The target is an OmpR/PhoB-type domain-containing protein from Streptococcus, and the binder is a nanobody. All structures here are modelled, and every effect on binding is a computed judgement of the interface, not a measurement.

Target sequence: MDLGDLVIYHVTHEVHIGDRSLELTVKSFELLWILASNPERAFSKTELYEKVWQEEYVDDSNTLNVHIYALRQELTKYTNSNTPAIKTVWGLGYKMERPRD

Starting nanobody: QVQLQESGGGLVQAGGSLRLSCAVSGSIFPIIFTDWYRQAPGKQRELVASLEGTGTADYADSVKGRFTITRDNAKNTVYLQMNSLKPEDTAVYYCHARSFDLSRYTLGGEYWGQGTQVTVSS

In silico complex, binder last:
Amino acid sequence: MDLGDLVIYHVTHEVHIGDRSLELTVKSFELLWILASNPERAFSKTELYEKVWQEEYVDDSNTLNVHIYALRQELTKYTNSNTPAIKTVWGLGYKMERPRD
Amino acid sequence: QVQLQESGGGLVQAGGSLRLSCAVSGSIFPIIFTDWYRQAPGKQRELVASLEGTGTADYADSVKGRFTITRDNAKNTVYLQMNSLKPEDTAVYYCHARSFDLSRYTLGGEYWGQGTQVTVSS
Repeated sequence: MDLGDLVIYHVTHEVHIGDRSLELTVKSFELLWILASNPERAFSKTELYEKVWQEEYVDDSNTLNVHIYALRQELTKYTNSNTPAIKTVWGLGYKMERPRD
Repeated sequence: QVQLQESGGGLVQAGGSLRLSCAVSGSIFPIIFTDWYRQAPGKQRELVASLEGTGTADYADSVKGRFTITRDNAKNTVYLQMNSLKPEDTAVYYCHARSFDLSRYTLGGEYWGQGTQVTVSS
């Protein structure tokens, strides 16, 4: 699956931005897959957590926030103008923006 | 022990500007999230701006285009630049910081400032 310079191989859990390979935890990979497969769709924190961890969301866990932070750092580690961004949707959760043309 | 020192609040006329500062000291783990919250009298505390490390900044819709959150890593200080202030921005503003233990993917610590009053007169 391709979204700008981001390329994801779900079967092999491989993620690339341009020529560079990203090293992600299993949880960060699954978060990326859900968000990138549905660009511009806003996901609640509860929805993302429960889809990836397959357990009830606990608001005070910070687990989702730490994984989103780590994922954002990997996506922005190299300065590419065509890399999609994960945006916060206030009062809801997160979405992946389409990269600019 | 982690300490957050807020400054920069005060009285300002509508349309004016203020810059809030939050100096963070004493953290063993890196401070990753730095946020500003506000609470007006009789209202629930609300998130105003969030900054993740030195990268992504996000804002409540009510302040987008008017407020800017930044961080000076050398001084370990977070700023909130507030422009085009309105009476509805009147509140106590709280600095909030979270450190992360990235080796364990867990919260390192969560810290709050004492708050600084911002009053916007009409």

Residues are numbered sequentially along each chain, not by an antibody scheme. The nanobody starts against a helical face of the target. In CDR1, I32 rests on the target's Y69 and F33 on its N65. In CDR2, E52 forms a salt bridge with the target's R72, and D58 lies against its W90. In CDR3, R98 hydrogen-bonds to the target's N62, F100 covers its N65, V66 and Y69, L102 meets its Y69, and Y105 spans its T25, V66 and H67. Each round makes substitutions in the nanobody and is compared with the parent, the best design so far.

Is Y105K a favourable change for binding the target? No, it is predicted to be unfavourable. The parent's tyrosine lies across the target's T25, V66 and H67, while the lysine variant cannot be placed reliably. A flexible, charged chain is probably a poor substitute for a broad ring here.

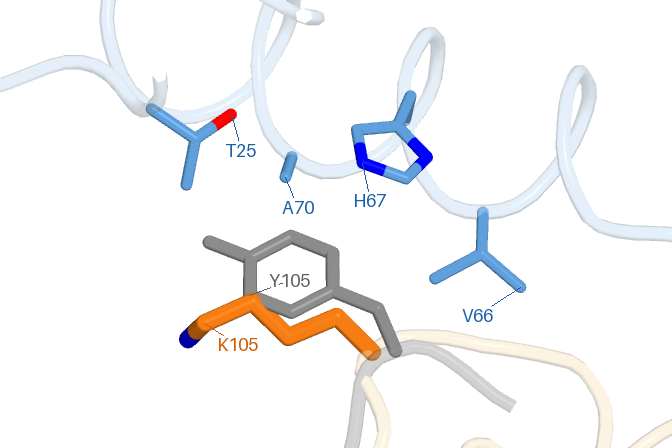
Y105K overlaid on the parent's pose near the target's T25, V66, H67 and A70, with the old side chain gray, the new one orange and target residues blue. Throughout, dashed lines are the polar contacts of just the one model drawn; a bond that most other predictions lack is treated as absent in the text.

How would Y59F change the interaction? It is predicted to strengthen it, and is carried forward. This CDR2 tyrosine has no lasting contact, whereas phenylalanine grazes the target's W90. The binder's T54 also gains the target's Y69, while F33 loses its N65. The benefit may come from a small resettling of the interface.

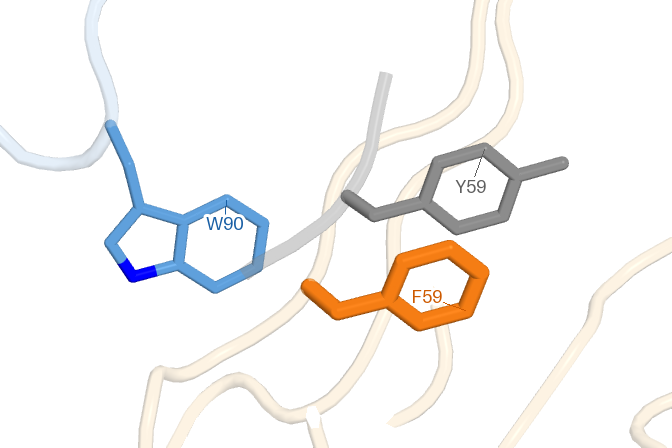
Y59F beside the target's W90.

Does R98K leave binding unchanged? Yes, the prediction is about the same, and the parent stays. Lysine keeps arginine's hydrogen bond to the target's N62, and the binder's S50 settles against the target's W90. Either long, positive donor seems to serve.

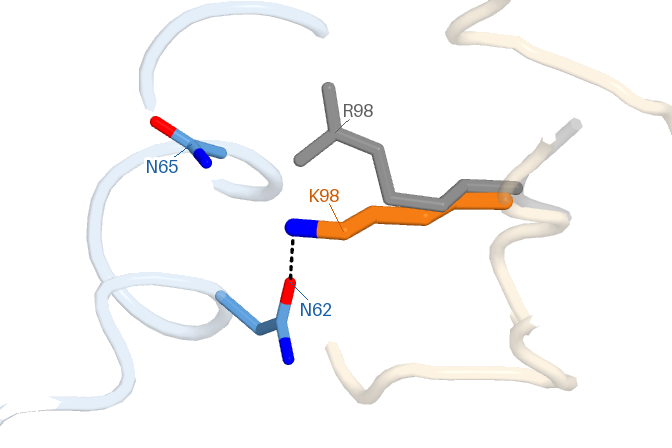
R98K with the target's N62 and N65.

With S50T+Y105K, does binding drop? Yes, it is predicted to drop. In the parent, S50 brushes the target's W90 and Y105 covers its T25, V66 and H67, but the variant's position is uncertain. Y105K already does harm alone, so this round says little about threonine at 50.

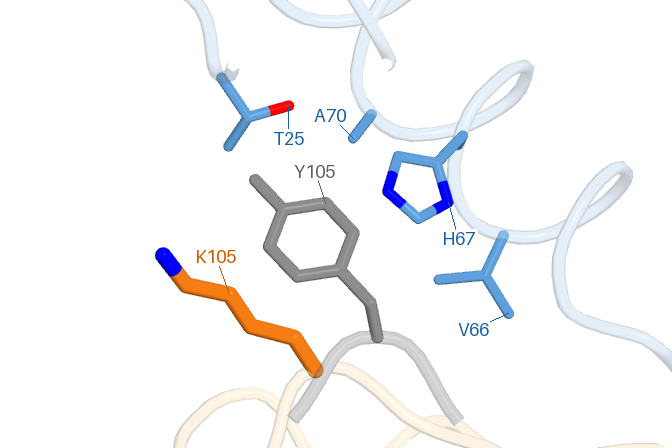
Y105K overlaid on the parent's pose, with the target's T25, V66, H67 and A70.

Does T56W+T106I compromise recognition of the target? No, predicted recognition improves, and this becomes the parent. In CDR2, T56 has no stable contact, but tryptophan reaches the target's R72 and K87, whose long side chains suit an aromatic face. I106 gives up threonine's light touch on the target's V66.

Elsewhere, F33 gains the target's N65 and V66, F100 trades its N65 and Y69 for N62, and L107 loosens from that N62. Tryptophan is the likelier source of the gain, though neither substitution is tested alone.

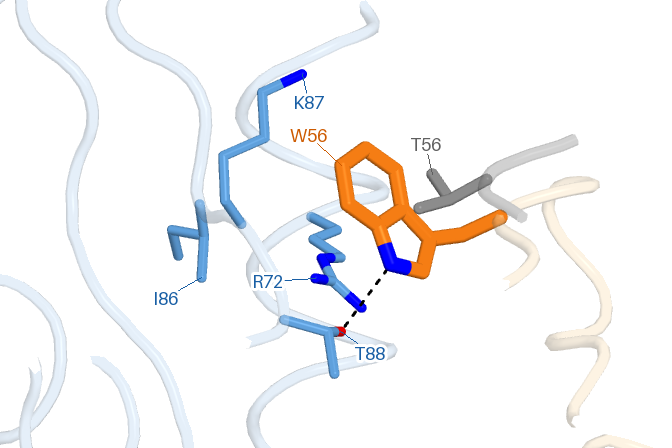
T56W with the target's R72, I86, K87 and T88.

Is E52H+R98K a favourable change? No, it is predicted to be highly unfavourable. The parent's E52 touches the target's Y69 and pairs with its R72, and R98 bonds to its N62. The variant has no dependable pose. Since R98K was tolerated earlier, suspicion falls on losing the glutamate in this setting.

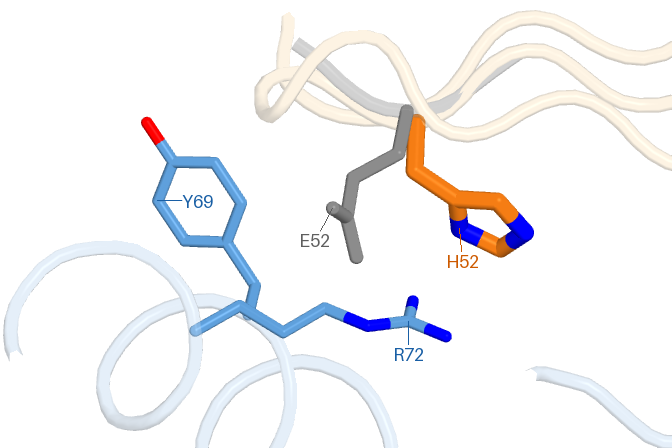
E52H overlaid on the parent's pose, with the target's Y69 and R72.

How would F33Y+E52F+T54L change the interaction? It would weaken it greatly, according to the prediction. The parent has F33 on the target's N65 and V66, E52 on its Y69 and R72, and T54 on its Y69 and Q73. The variant finds no clear placement. All the replacements are larger and the salt bridge is no longer possible, so crowding or lost charge could be responsible.

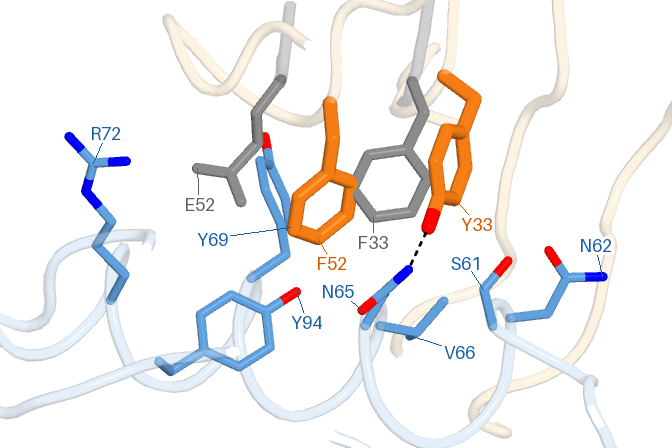
E52F and F33Y with the target's S61, N62, N65, V66, Y69, R72 and Y94.

Does S50D+T54V+L107E leave binding unchanged? No, predicted binding goes down sharply, and the pose becomes unreliable. In the parent, S50 skims the target's W90, T54 meets its Y69 and Q73, and L107 skims its N62. Acids at the interface edge may be costly to shield from water, and valine lacks threonine's hydroxyl, but these effects cannot be separated.

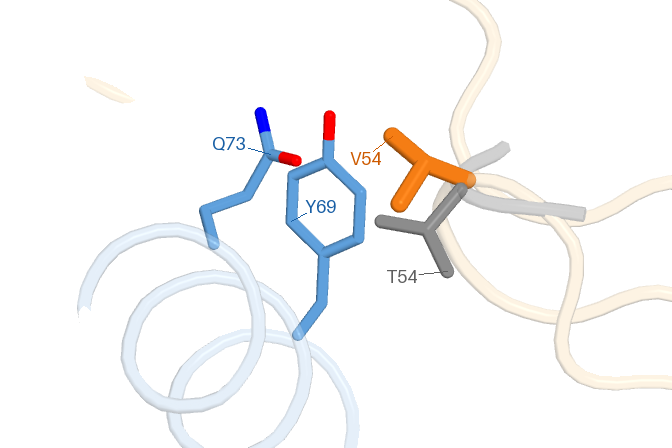
T54V with the target's Y69 and Q73.

With E52H alone, does binding drop? Yes, the modelled drop is steep, and no trustworthy pose remains. Histidine is mostly uncharged and cannot reproduce glutamate's salt bridge to the target's R72. This parent appears to depend on that pairing, the accompanying contact with the target's Y69, or both.

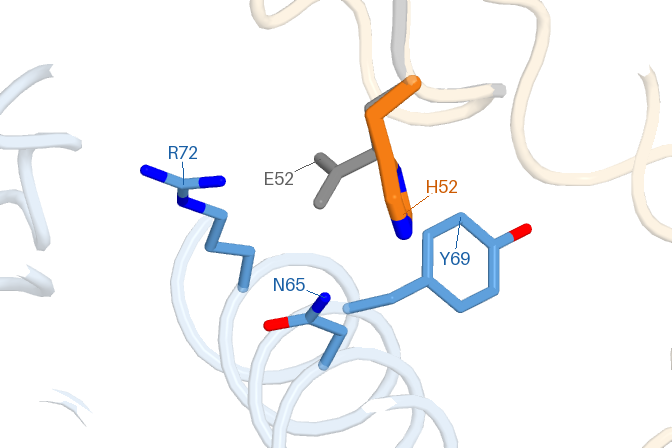
E52H overlaid on the parent's pose, with the target's N65, Y69 and R72.

Does F59L compromise recognition? No, predicted recognition is essentially unaffected, and F59 stays. Leucine grazes the target's W90 just as phenylalanine does, which suggests that this peripheral spot needs no ring.

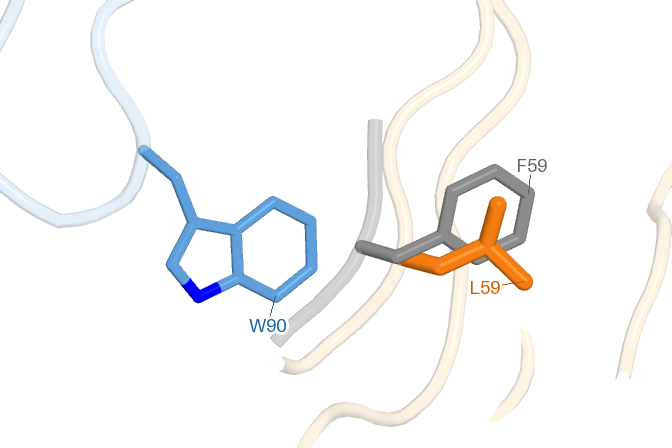
F59L beside the target's W90.

Is E52H+L102M a favourable change? No, the prediction is strongly unfavourable. E52 and L102 both touch the target's Y69 in the parent, with E52 also bridging to its R72, and the variant cannot be positioned with confidence. E52H alone is enough to explain this, and methionine does not rescue it.

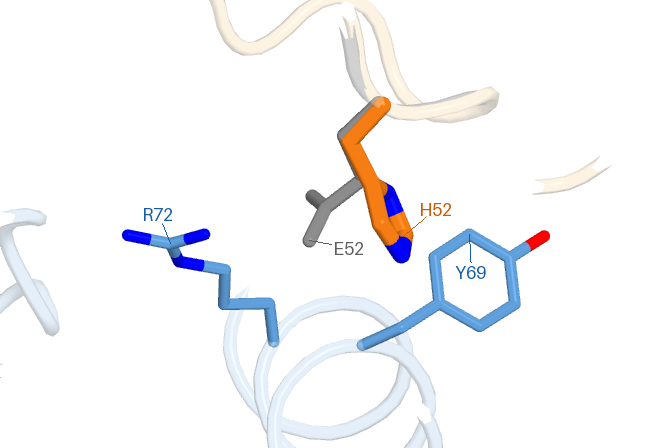
E52H overlaid on the parent's pose, with the target's Y69 and R72.

How would L102M+I106T+G108K change the interaction? It is expected to strengthen it, and all three CDR3 substitutions pass into the new parent. Leucine at 102 meets only the target's Y69, while the more flexible methionine also reaches its V66. Position 106, now threonine again, and position 108 make no lasting contact before or after. W56 also gains the target's I86, and D58 its T88. Better hydrophobic coverage is plausible, but so is a change in loop shape.

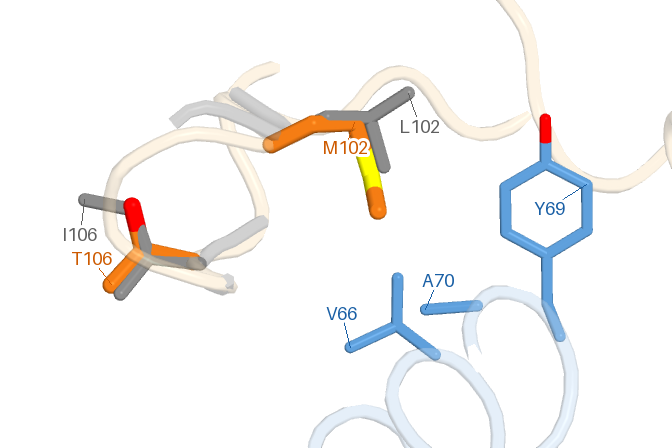
L102M and I106T with the target's V66, Y69 and A70.

Does I32R+G53N leave binding unchanged? No, computed binding falls a long way, leaving no credible pose. In the parent, I32 rests on the target's Y69 and G53 just reaches that ring. A long, charged arginine and a side chain added in place of glycine may each disturb this close fit.

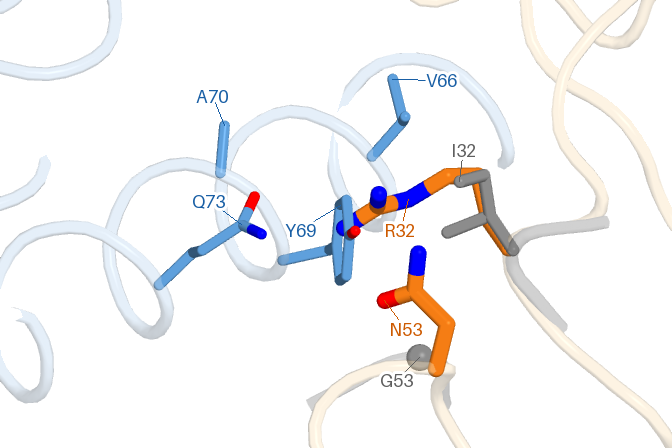
I32R and G53N overlaid on the parent's pose, with the target's V66, Y69, A70 and Q73.

With M102I+Y105V, does binding drop? Yes, it is predicted to drop heavily, and the placement is doubtful. The parent's M102 covers the target's V66 and Y69, and Y105 covers its T25, V66, H67 and A70. Both replacements branch close to the backbone and reach less far, so they probably leave this patch poorly covered.

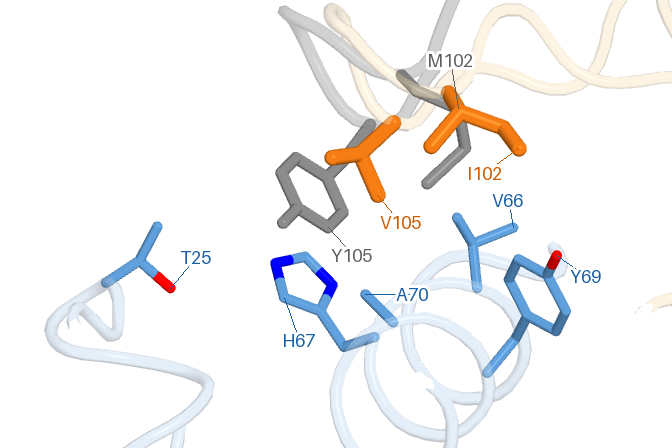
Y105V and M102I with the target's T25, V66, H67, Y69 and A70.

Does I32W compromise recognition? Yes, severely, in the prediction. Isoleucine fits against the target's Y69, but with tryptophan the nanobody has no settled pose. Taken with the arginine variant, this suggests limited room at 32, even for a hydrophobic residue.

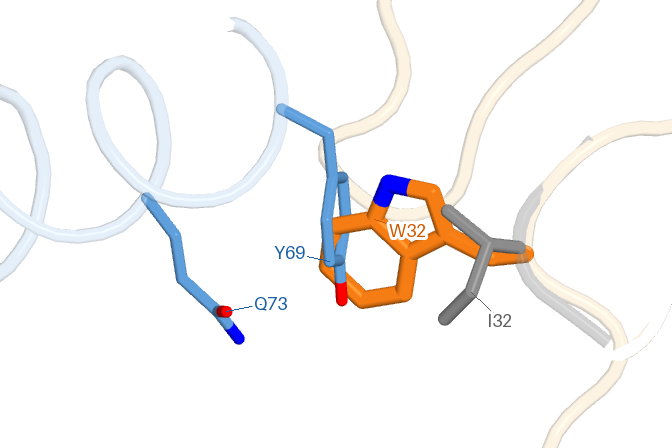
I32W overlaid on the parent's pose, with the target's Y69 and Q73.

Is F33W+T54I a favourable change? No, it is modelled as unfavourable. W33 keeps phenylalanine's contacts with the target's N65, V66 and Y69, but I54 loses threonine's hold on its Y69 and Q73. W56 also leaves the target's I86 and K87, and D58 leaves its T88. The cost seems to lie in a loosened CDR2, which either substitution could cause.

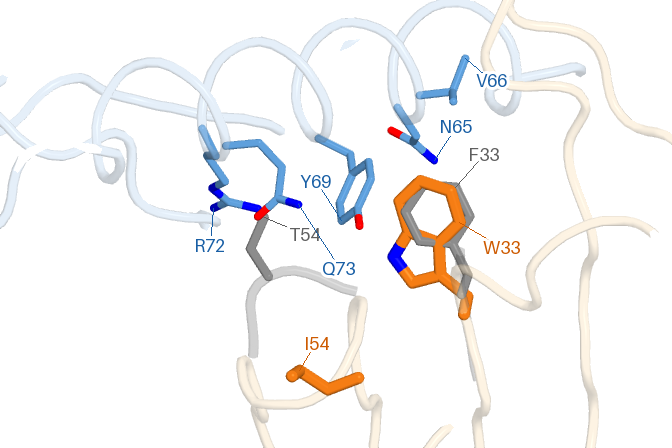
F33W and T54I with the target's N65, V66, Y69, R72 and Q73.

How would F33V+D58N+Y105L change the interaction? It is predicted to weaken it considerably. Where F33 covers the target's N65, V66 and Y69, valine only brushes its N62 and N65. N58 loses aspartate's contacts with the target's T88 and W90, and L105 keeps its V66, H67 and A70 but not T25.

The whole pose shifts. E52 leaves the target's Y69 and R72 for its N65 and a salt bridge with its K45, T54 moves onto that N65, and framework L47 loses the target's W90. The rings at 33 and 105 may help hold the nanobody in register.

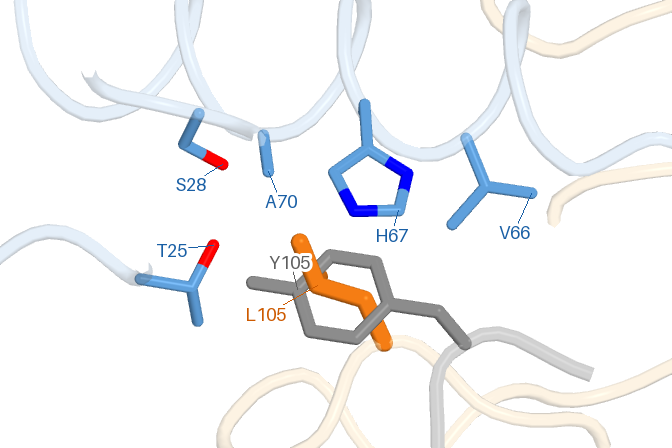
Y105L with the target's T25, S28, V66, H67 and A70.

Does W56F+D58A leave binding unchanged? Yes, predicted binding is about level, and the parent is kept. F56 retains the target's R72 but loses tryptophan's contacts with its I86 and K87 and a hydrogen bond to its T88. A58 still meets the target's T88 and W90. These lost contacts and the aspartate's charge may be dispensable, unless the substitutions offset each other.

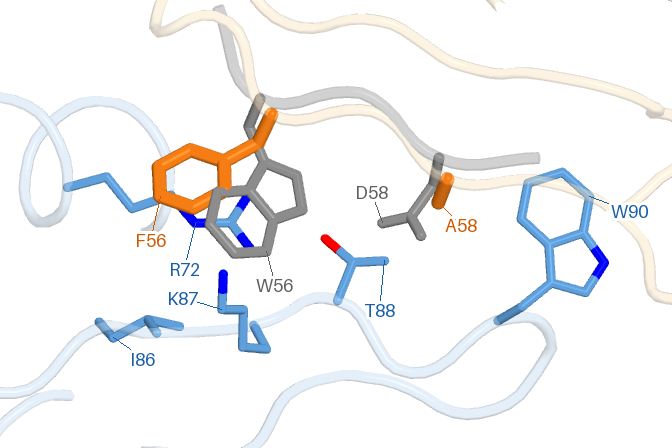
W56F and D58A with the target's R72, I86, K87, T88 and W90.

With E52H+G55T, does binding drop? No, predicted binding climbs substantially, and both substitutions are kept. Position 52 gives up the target's Y69 and the R72 salt bridge, and histidine lies against its N65 instead. Position 55 has no stable contact as glycine or threonine. W56 leaves the target's I86 and takes over its Y69 and Q73 from T54.

Threonine restricts the backbone more than glycine and may reshape CDR2 so that the salt bridge is no longer needed. However, G55T is never tried alone, and the earlier E52H variants also lacked T106 and K108. What the round does show is that a substitution's effect depends on its context.

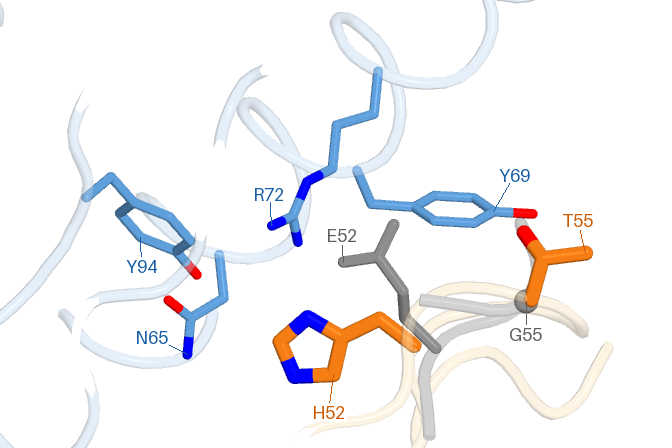
E52H and G55T with the target's N65, Y69, R72 and Y94.

This variant is the best overall, with a confidently modelled interface and far better predicted binding than the start. It carries E52H+G55T+T56W+Y59F+L102M+G108K.

Final nanobody: QVQLQESGGGLVQAGGSLRLSCAVSGSIFPIIFTDWYRQAPGKQRELVASLHGTTWADFADSVKGRFTITRDNAKNTVYLQMNSLKPEDTAVYYCHARSFDMSRYTLKGEYWGQGTQVTVSS

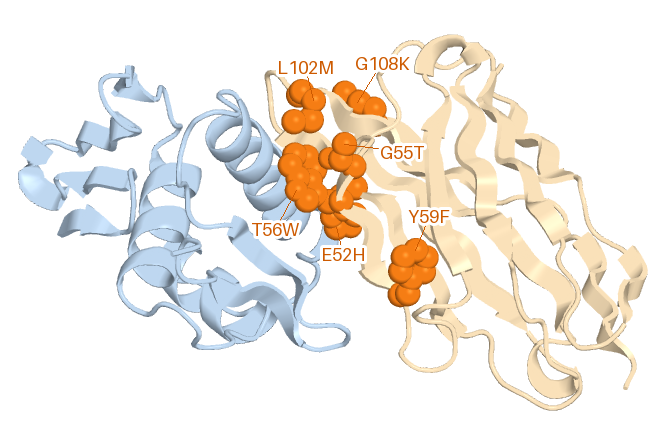
The whole final complex, with the target pale blue, the binder pale orange and side chains that differ from the start as orange spheres.

What does this target want from a binder? The predictions favour hydrophobic and aromatic coverage of the helix around its V66 and Y69. That means a compact isoleucine at binder position 32, phenylalanines at 33 and 100, methionine or leucine at 102, and tyrosine at 105 reaching the target's T25, H67 and A70. An aromatic residue at 56 suits the target's R72, with the final tryptophan also covering its Y69, Q73 and T76. Arginine or lysine at 98 supplies a hydrogen bond to the target's N62, which L107 also touches. The binder's L47, D58 and A60 surround the target's W90, with D58 bonding to its T88, and nearby position 59 does well with phenylalanine or leucine.

At 52, the predictions favour glutamate paired with the target's R72, except in the final setting, where histidine accompanies T55. They argue against tryptophan at 32 and lysine at 105. More tentatively, because these changes come only in combinations, they also discourage arginine at 32, smaller aliphatic residues at 33 or 105, hydrophobic replacements for T54, and acids at 50 and 107.